# A minibinder against 3-hydroxyacyl-CoA dehydrogenase

The target is 3-hydroxyacyl-CoA dehydrogenase from Herpotrichiellaceae.

Target sequence: MISAGGASGLGLAIVKRFAHEGAHITIADLDVEGGTRVVKDLEAKGLSATFVRCDITDHSSSTGAFEHALRTSPNTSIDVTALIAGVLGEPGSLVDKVLDSQNEKHISPPELRHPALDVNLLGVYNCAYLALWYMKMESNGSARPAQDEKPSKSLIFVSSTVAYTDVGSFADYHASKFGVRGLFRGLRHETPRLNIRTNCLAPYFMRTPMVENALATFSAAGMEPGKGFTFVDTETVVDVAGRFAVDEGLHGRAVAIFPAPEGAVDLKDDEEGLWAGEAFKMMQEKRRALGDMI

Starting binder, the first reference: SERDMTPRELARYMRKTGNYMALLMLLMGAFWEQIKEDSADDSPDSPLAKMRRFPVNGFRSENGESLREKIERRRRERQ

Computed backbone of the complex, before any changes:
Amino acid sequence: MISAGGASGLGLAIVKRFAHEGAHITIADLDVEGGTRVVKDLEAKGLSATFVRCDITDHSSSTGAFEHALRTSPNTSIDVTALIAGVLGEPGSLVDKVLDSQNEKHISPPELRHPALDVNLLGVYNCAYLALWYMKMESNGSARPAQDEKPSKSLIFVSSTVAYTDVGSFADYHASKFGVRGLFRGLRHETPRLNIRTNCLAPYFMRTPMVENALATFSAAGMEPGKGFTFVDTETVVDVAGRFAVDEGLHGRAVAIFPAPEGAVDLKDDEEGLWAGEAFKMMQEKRRALGDMI
Amino acid sequence: SERDMTPRELARYMRKTGNYMALLMLLMGAFWEQIKEDSADDSPDSPLAKMRRFPVNGFRSENGESLREKIERRRRERQ
């Protein structure tokens, strides 16, 4: 298994659980110190892991990470890829940025930065391409796989419940997570040709260091965690990822993870269109009828 | 302040201070609470009723094979 973004948060939780199940883990992350520490901790428990520095926005860095994972794998094989790396970026109303820059008397527009698009969308697409390339390879480096007696391999995308809603001041983050969902929706029609299953996680908020920093703002405003805001059980997200990896019957599924008791739900991403208004709702209903006939 | 901020006031404060993770949590929390409220009558037309439950069985396929069992099987096939 290779995990892009495996040194912290959801990626760390997935990596630890897969390692505990006996998988060989490659942690591909920018955080060298954190990733190295995780490997040491896993090895101290007799578990199999390695670390490689990976910038998913850089082709040479990402190619090197997948080659490292392939080379260090006991079978010279990558069976599961989880594309988990993501950032909130530099959010804020684009309109407010325009107004604020003009009020500060900038002579010309400052260059717009878009790290959420670069990392969450373009970086993930680059790694999806590399995953398909290296996961297709046989254990001996041959380009010809054995006949279809082999189990399928698993490519896991991580979008967000944000890709199914909208809020102000997050246009680039929304675009990045809708874009990941879009990549998943396109690629699920193609990856079966390589015997690769493709599924998507869409988690709500988990308790992470980034979220912990935000909780202080809620407390300062007199709002306690759990009054109108609850967290996803991280083990439920990990369990869905594990099921994606092992269940040969799971392909093309988008699964949201909400707080208990709702938990993991299939979003019916193949039946959507309802957010685009009545015309698209009607077209989606007609499309479902054709799918049932096909 | 001698009173708690309203959600709107808090969102405005979070925007002005650049605390965008907290802002995202506030806005998405309100959305999730609305979904739960709209689903409280268990109507088949409610948002939650239109979702399909996805049972989790740990790291097991629908055939009952675990990830550990799958790895061990592949290791034997390699030999």
């Amino acid at each position: 298994m290779i995990s892009a973004g495996g040194a912290s948060g959801l990626g760390l939780a997935i990596v630890k659980r897969f390692a505990h199940e006996g998988a060989h883990i490659t942690i591909a992350d920018l955080d060298v110190e954190g990733g190295t520490r995780v490997v040491k901790d896993l090895e101290a428990k007799g578990l199999s892991a390695t670390f490689v520095r990976c910038d998913i926005t850089d082709h040479s860095s990402s190619t090197g990470a997948f080659e490292h994972a392939l080379r260090t794998s006991p079978n010279t094989s990558i069976d599961v890829t989880a594309l988990i790396a993501g950032v909130l970026g530099e959010p804020g109303s684009l309109v407010d940025k325009v107004l604020d820059s003009q009020n500060e008397k900038h002579i010309s527009p400052p260059e717009l930065r878009h790290p959420a698009l670069d990392v969450n969308l373009l970086g993930v697409y680059n790694c999806a391409y590399l995953a398909l390339w290296y996961m297709k390879m046989e254990s001996n480096g041959s380009a010809r796989p054995a006949q279809d007696e082999k189990p399928s391999k698993s490519l896991i995308f991580v979008s967000s419940t944000v890709a199914y809603t909208d809020v102000g001041s997050f246009a680039d983050y929304h675009a990045s997570k809708f874009g990941v969902r879009g990549l998943f929706r396109g690629l699920r029609h193609e990856t079966p040709r390589l015997n690769i299953r493709t599924n998507c996680l869409a988690p709500y908020f988990m308790r992470t260091p980034m979220v912990e920093n935000a909780l202080a703002t809620f407390s300062a405003a007199g709002m306690e965690p759990g009054k109108g805001f609850t967290f996803v059980d991280t083990e439920t997200v990990v369990d869905v990822a594990g099921r994606f990896a092992v269940d040969e019957g799971l392909h093309g599924r988008a699964v949201a993870i909400f707080p208990a008791p709702e938990g993991a739900v299939d979003l019916k991403d193949d039946e959507e269109g309802l957010w685009a208004g009545e015309a698209f709702k009607m077209m989606q209903e007609k499309r479902r009828a054709l799918g049932d006939m096909i | 302040s001698e009173r708690d901020m309203t959600p709107r006031e808090l969102a405005r404060y979070m925007r002005k201070t650049g605390n965008y993770m907290a802002l995202l949590m506030l806005l998405m929390g309100a959305f999730w609470e609305q979904i739960k409220e709209d689903s409280a009558d268990d109507s088949p037309d409610s948002p939650l009723a239109k979702m399909r439950r996805f049972p989790v069985n740990g790291f097991r396929s629908e055939n009952g094979e675990s990830l550990r069992e799958k790895i061990e099987r592949r290791r034997r096939e390699r030999q």

All structures and outcomes here are model predictions, not experimental measurements.

## The helices and their connecting loop

R78E, at the end of the binder's helix 3, makes no predicted difference. Arginine lies against target N75 and hydrogen-bonds to it, whereas glutamate only grazes it. Since even a charge reversal is tolerated, this contact probably contributes little.

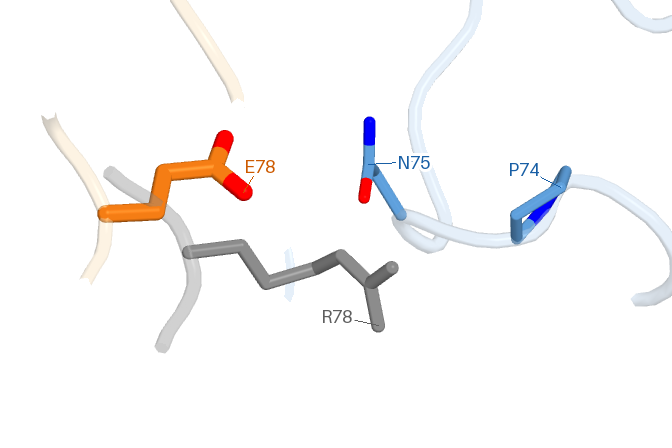
R78E near target P74 and N75, with the old side chain gray, the new one orange and target residues blue. In every panel, a dashed line is a polar contact in that particular model; the description keeps to bonds found in a majority of the models.

E33S, in helix 2, leaves the design about as likely to bind, by the model. The shorter serine hardly reaches target G228, on which glutamate rests. Contacts appear elsewhere, including a salt bridge from binder R15 to target D96, without net benefit.

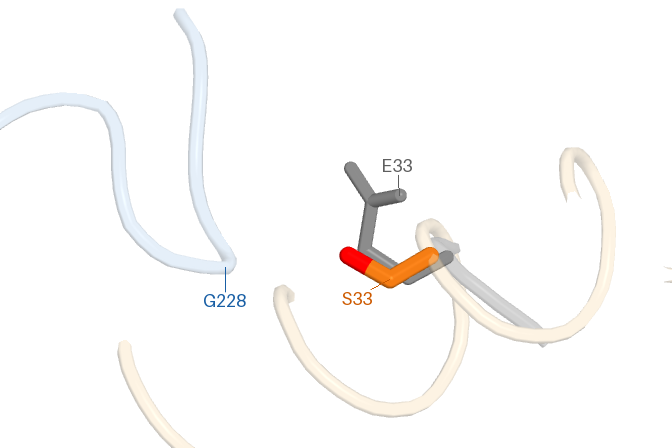
E33S beside target G228.

F54V, in the long loop between helices 2 and 3, is a predicted loss. The phenyl ring sits among target V240, R243, F244, L250, V255, A264 and V265, while its backbone hydrogen-bonds to that of A264. The mutant cannot be placed reliably on the target, so its contacts are unknown. Valine is plausibly too small to fill this largely hydrophobic pocket.

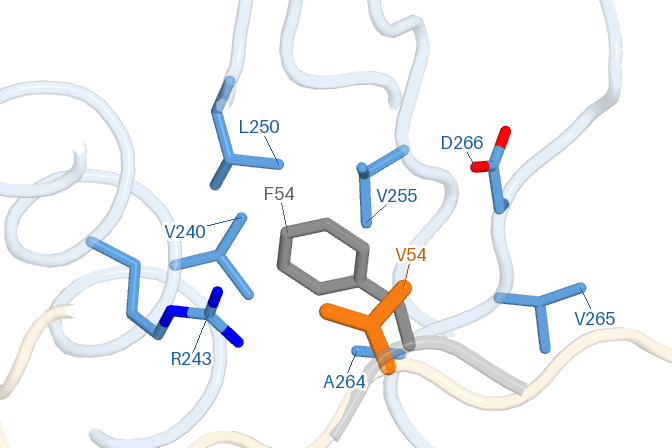
F54V among target V240, R243, L250, V255 and V265.

With L67K, in helix 3, predicted binding holds steady. Leucine touches target F18, E21 and V246; lysine keeps only V246, and the contacts of binder F59 and S61 shift. A hydrophobic residue seems optional here. The starting design remains the reference.

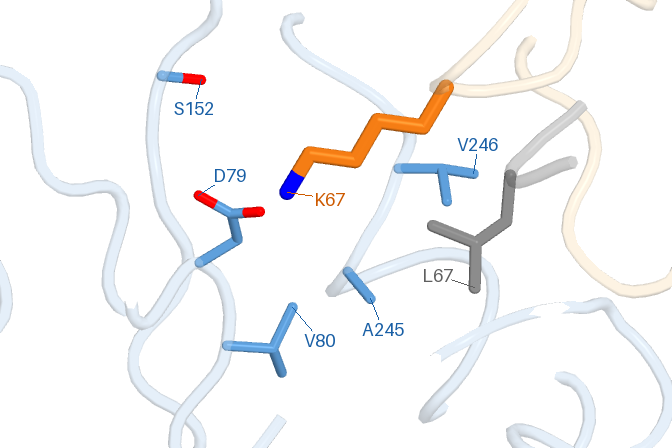
L67K near target D79, A245 and V246, with the old binder laid onto the new pose.

## Helix 2 and the C-terminal end

F31Q, in helix 2, makes the design more likely to bind, by the model. Phenylalanine simply leans on target T165, whereas glutamine hydrogen-bonds to T165 and to the backbone of target D166. An amide can both donate and accept hydrogen bonds, which probably suits this polar patch better than a phenyl ring does. This mutant becomes the reference.

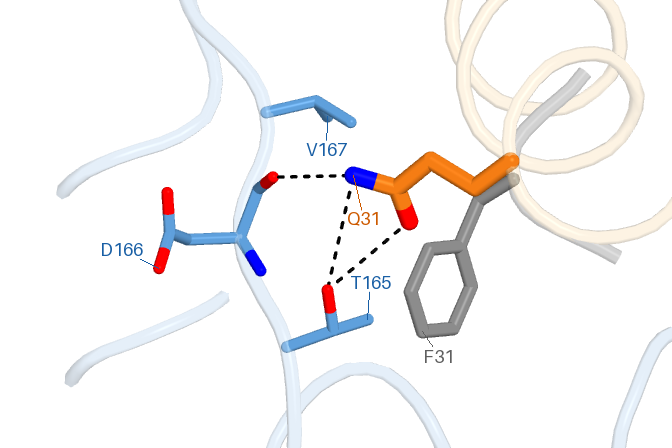
F31Q beside target T165, D166 and V167.

M28L, one helical turn earlier, is neutral in the prediction. Methionine reaches target T161, V162, T165 and F205, while the shorter, branched leucine retains only F205. A nonpolar side chain against that ring may be sufficient. The reference keeps methionine.

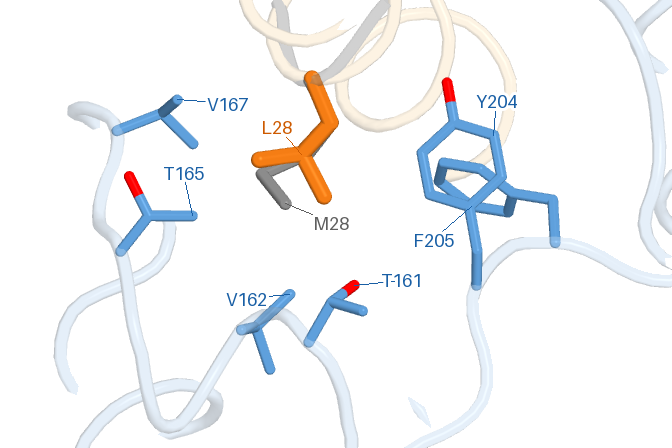
M28L among target T161, V162, T165 and F205.

R78N brings neither a predicted gain nor a loss, and is not kept. Arginine rests on target N75 in the reference; asparagine merely brushes target N75 and R144, and hydrogen bonds rearrange elsewhere along helix 3. Like the glutamate mutant, it suggests that little depends on this side chain.

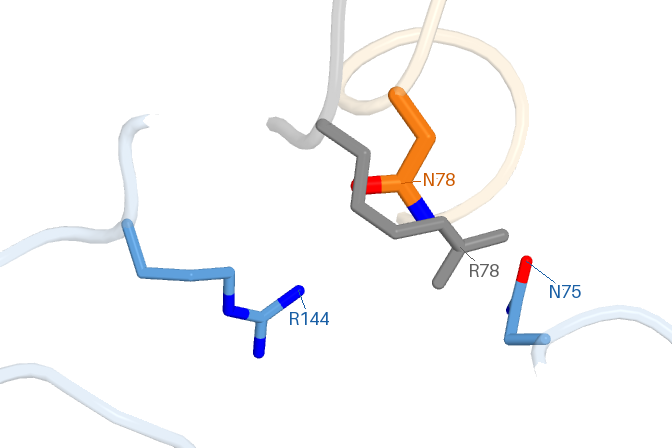
R78N near target N75 and R144.

## The N-terminus and the entry to helix 2

E2L, in the binder's N-terminal loop, gives a predicted gain. Glutamate has no lasting contact with the target, but leucine settles on target A220 and A221. These alanines offer a small nonpolar surface that leucine can cover without the cost of burying a charge. Binder R3 also comes to rest on A221, and binder M28 gains packing and a backbone hydrogen bond with target Y204, so the benefit may be partly indirect. The reference now carries E2L and F31Q.

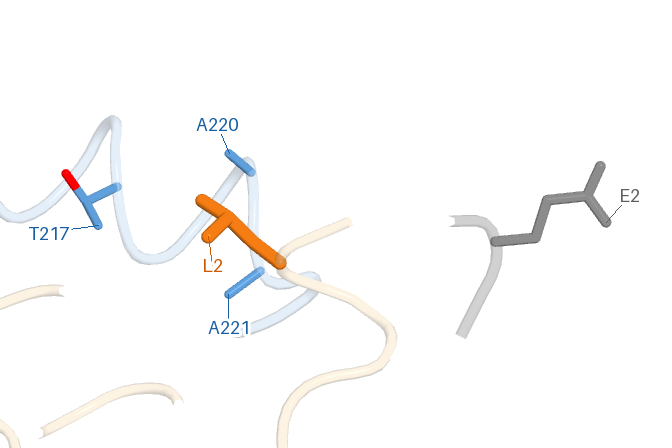
E2L near target T217, A220 and A221, with the old binder laid onto the new pose.

N19D, in the loop just before helix 2, leaves the prediction where it was. Aspartate has nearly the shape of asparagine and preserves the hydrogen bond to target T217, which may explain why the added charge is tolerated.

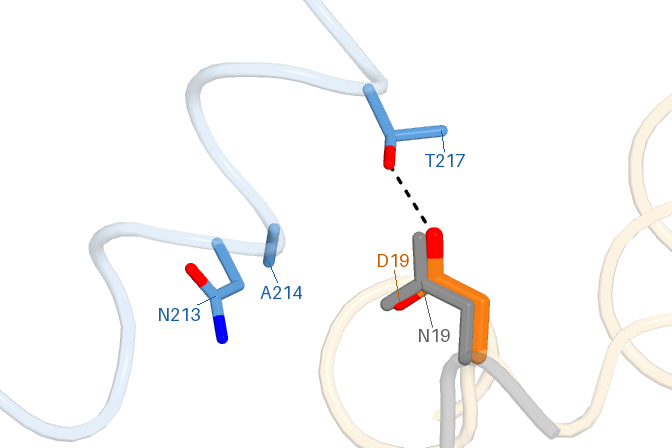
N19D beside target N213, A214 and T217.

The Y20I mutant, altered at the start of helix 2, is no more or less likely to bind, by the model. Tyrosine lies against target P91, G92 and F170. Isoleucine keeps P91 and F170 and trades G92 for target L88, so an aromatic ring appears unnecessary.

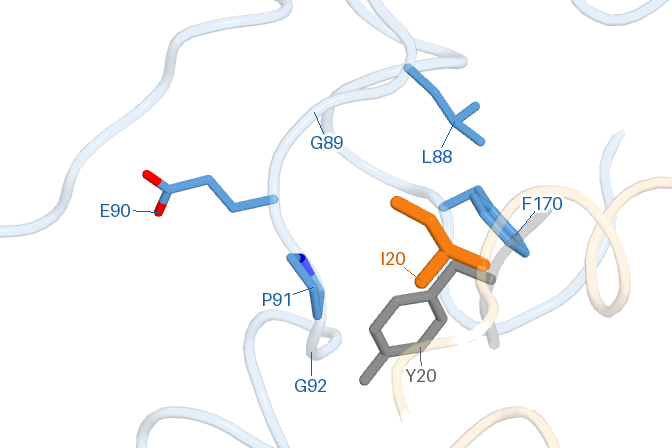
Y20I among target L88, P91, G92 and F170.

Back at the N-terminus, R3T has no appreciable predicted effect. Threonine touches target A221 as arginine does, suggesting that this contact needs neither length nor positive charge. The substitutions at positions 19, 20 and 3 are not carried forward.

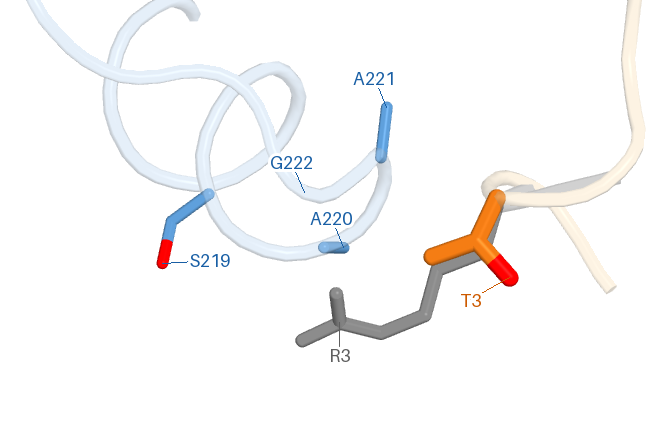
R3T beside target A220, A221 and G222.

## The long loop and helix 3

R52A, in the long loop, is predicted to bind about as well as the reference. Alanine gives up packing against target D266 and K268 and a salt bridge to target E271, but also removes a positive charge from beside K268. The main-chain hydrogen bond with D266 survives. The side-chain effects may cancel, or the backbone pairing may be what matters.

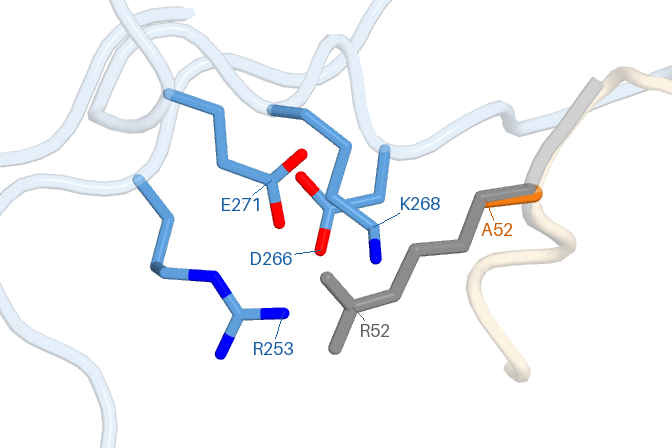
R52A near target R253, D266, K268 and E271.

For L67E, the model finds essentially no change. Like lysine, glutamate keeps target V246 and loses F18 and E21, while binder F59 and S61 shed some packing. Position 67 thus seems to accept either charge. The reference retains both R52 and L67.

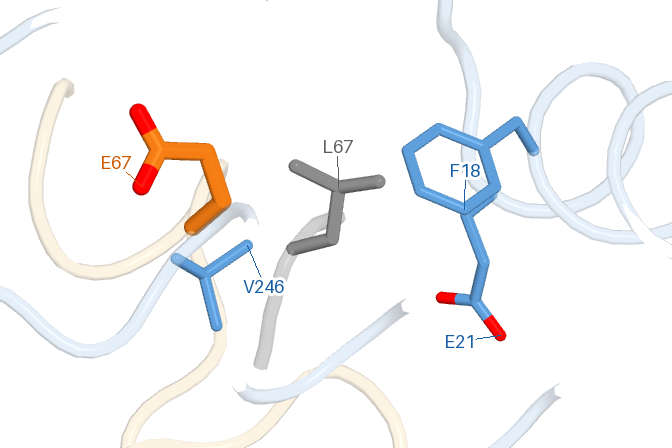
L67E beside target F18, E21 and V246.

## The face of helix 2 and the loop beyond it

Y20Q comes out level with the reference in predicted binding. Glutamine touches target L88, P91 and F170, as isoleucine does, and adds a hydrogen bond to the backbone of target E90. A new hydrogen bond need not help, perhaps because it only replaces one made with water.

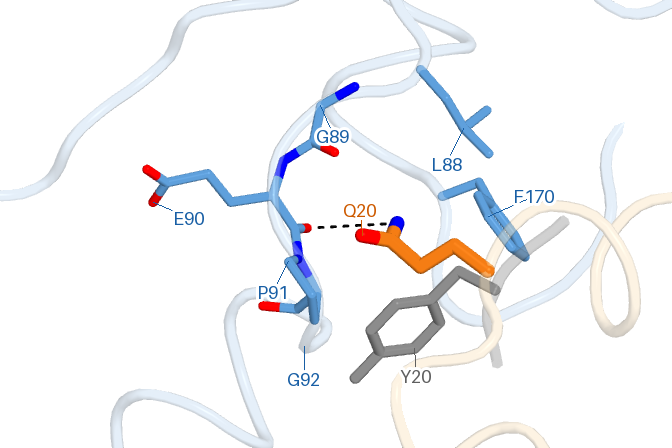
Y20Q among target L88, E90, P91 and F170.

M25I, in the middle of helix 2, yields no predicted gain or loss. Isoleucine preserves methionine's contacts with target F205, V211, F218 and F229 but misses F231, and binder M21 and M28 lose a little packing. This aromatic pocket appears to accept either hydrophobic shape. Neither Y20Q nor M25I enters the reference.

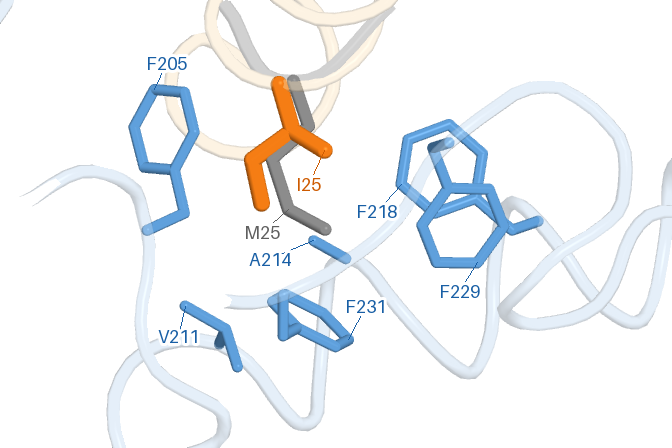
M25I among target F205, V211, F218, F229 and F231.

With F59G, in the long loop, the design is more likely to bind, by the model. Phenylalanine lies against target R17, F18, E21, V238, D239 and G242. Glycine gives up all of this and forms a main-chain hydrogen bond with the backbone of target R243. Its small size and flexibility may let the loop approach in a way the ring prevents, and the ring may be a poor match for its partly charged surroundings. F59G joins the reference.

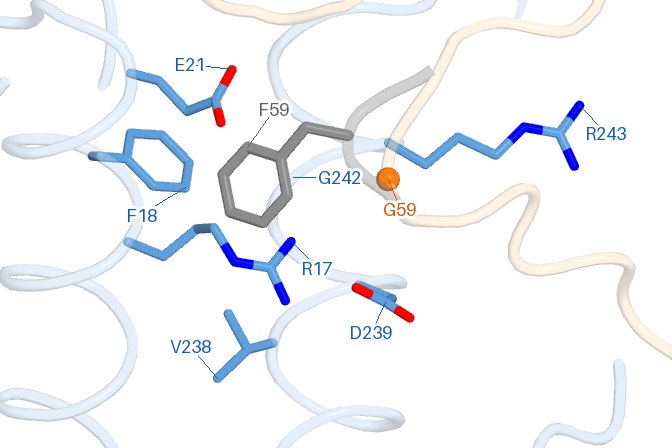
F59G near target R17, F18, E21, D239 and R243.

M28R, in helix 2, produces a large predicted loss. Arginine keeps methionine's contacts with target T165, Y204 and F205, but leaves T161 and V162 and touches V167. Elsewhere, binder R15 and K16 gain salt bridges to target D96 and D100, while hydrogen bonds to target S169 and T217 disappear and binder L2 leaves target A220.

Leucine at position 28 also gives up T161 and V162, without penalty, so those lost contacts are an unlikely explanation. More probably, a bulky charged group is costly in this largely nonpolar site and disturbs the surrounding fit. The substitution is not kept.

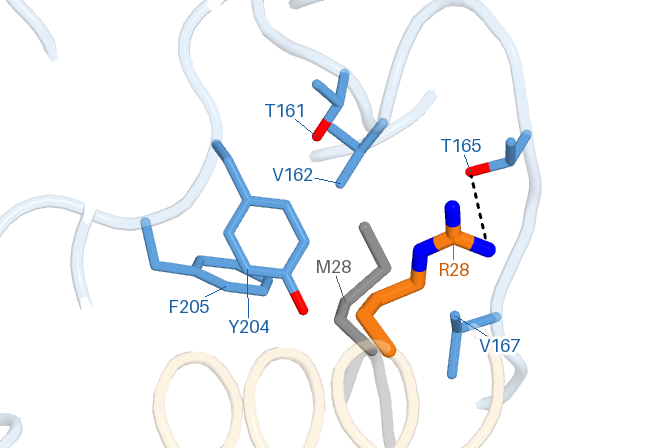
M28R among target T161, V162, T165, V167, Y204 and F205.

## The whole interface

The best design overall combines E2L, F31Q and F59G. By the model, it is far more likely to bind than the starting design, and its interface is predicted with confidence.

Final sequence: SLRDMTPRELARYMRKTGNYMALLMLLMGAQWEQIKEDSADDSPDSPLAKMRRFPVNGGRSENGESLREKIERRRRERQ

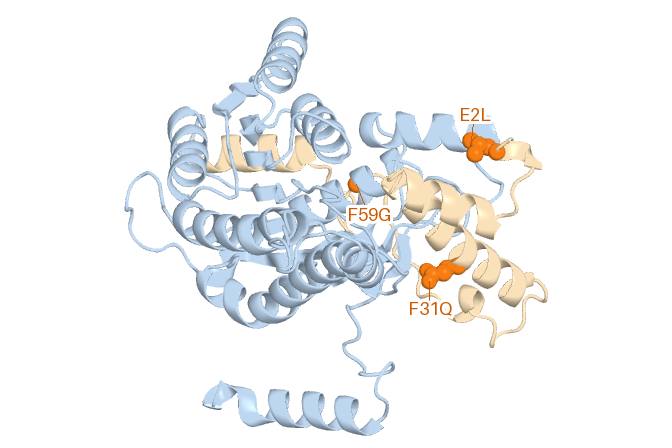
The final complex, with the target pale blue, the binder pale orange and the substitutions E2L, F31Q and F59G marked by orange spheres.

The predictions favor a binder with nonpolar anchors in both helix 2 and the long loop. In the helix, binder M21, L24, M25 and M28 gather around target F205, although positions 21 and 24 are untested. Methionine or isoleucine serves at 25, and methionine or leucine at 28. In the loop, the large ring of F54 is preferred for the pocket lined by target V240, L250 and V255.

Around these anchors, the model favors leucine at 2 against target A220 and A221, glutamine at 31 to hydrogen-bond with target T165 and D166, and glycine at 59 for backbone pairing with target R243. Binder positions 3, 19, 20, 33, 52, 67 and 78 tolerate the substitutions tried, including changes of charge, but gain nothing from them. The changes to avoid, on these predictions, are shrinking F54 to a small side chain such as valine and, above all, placing a charged arginine at 28.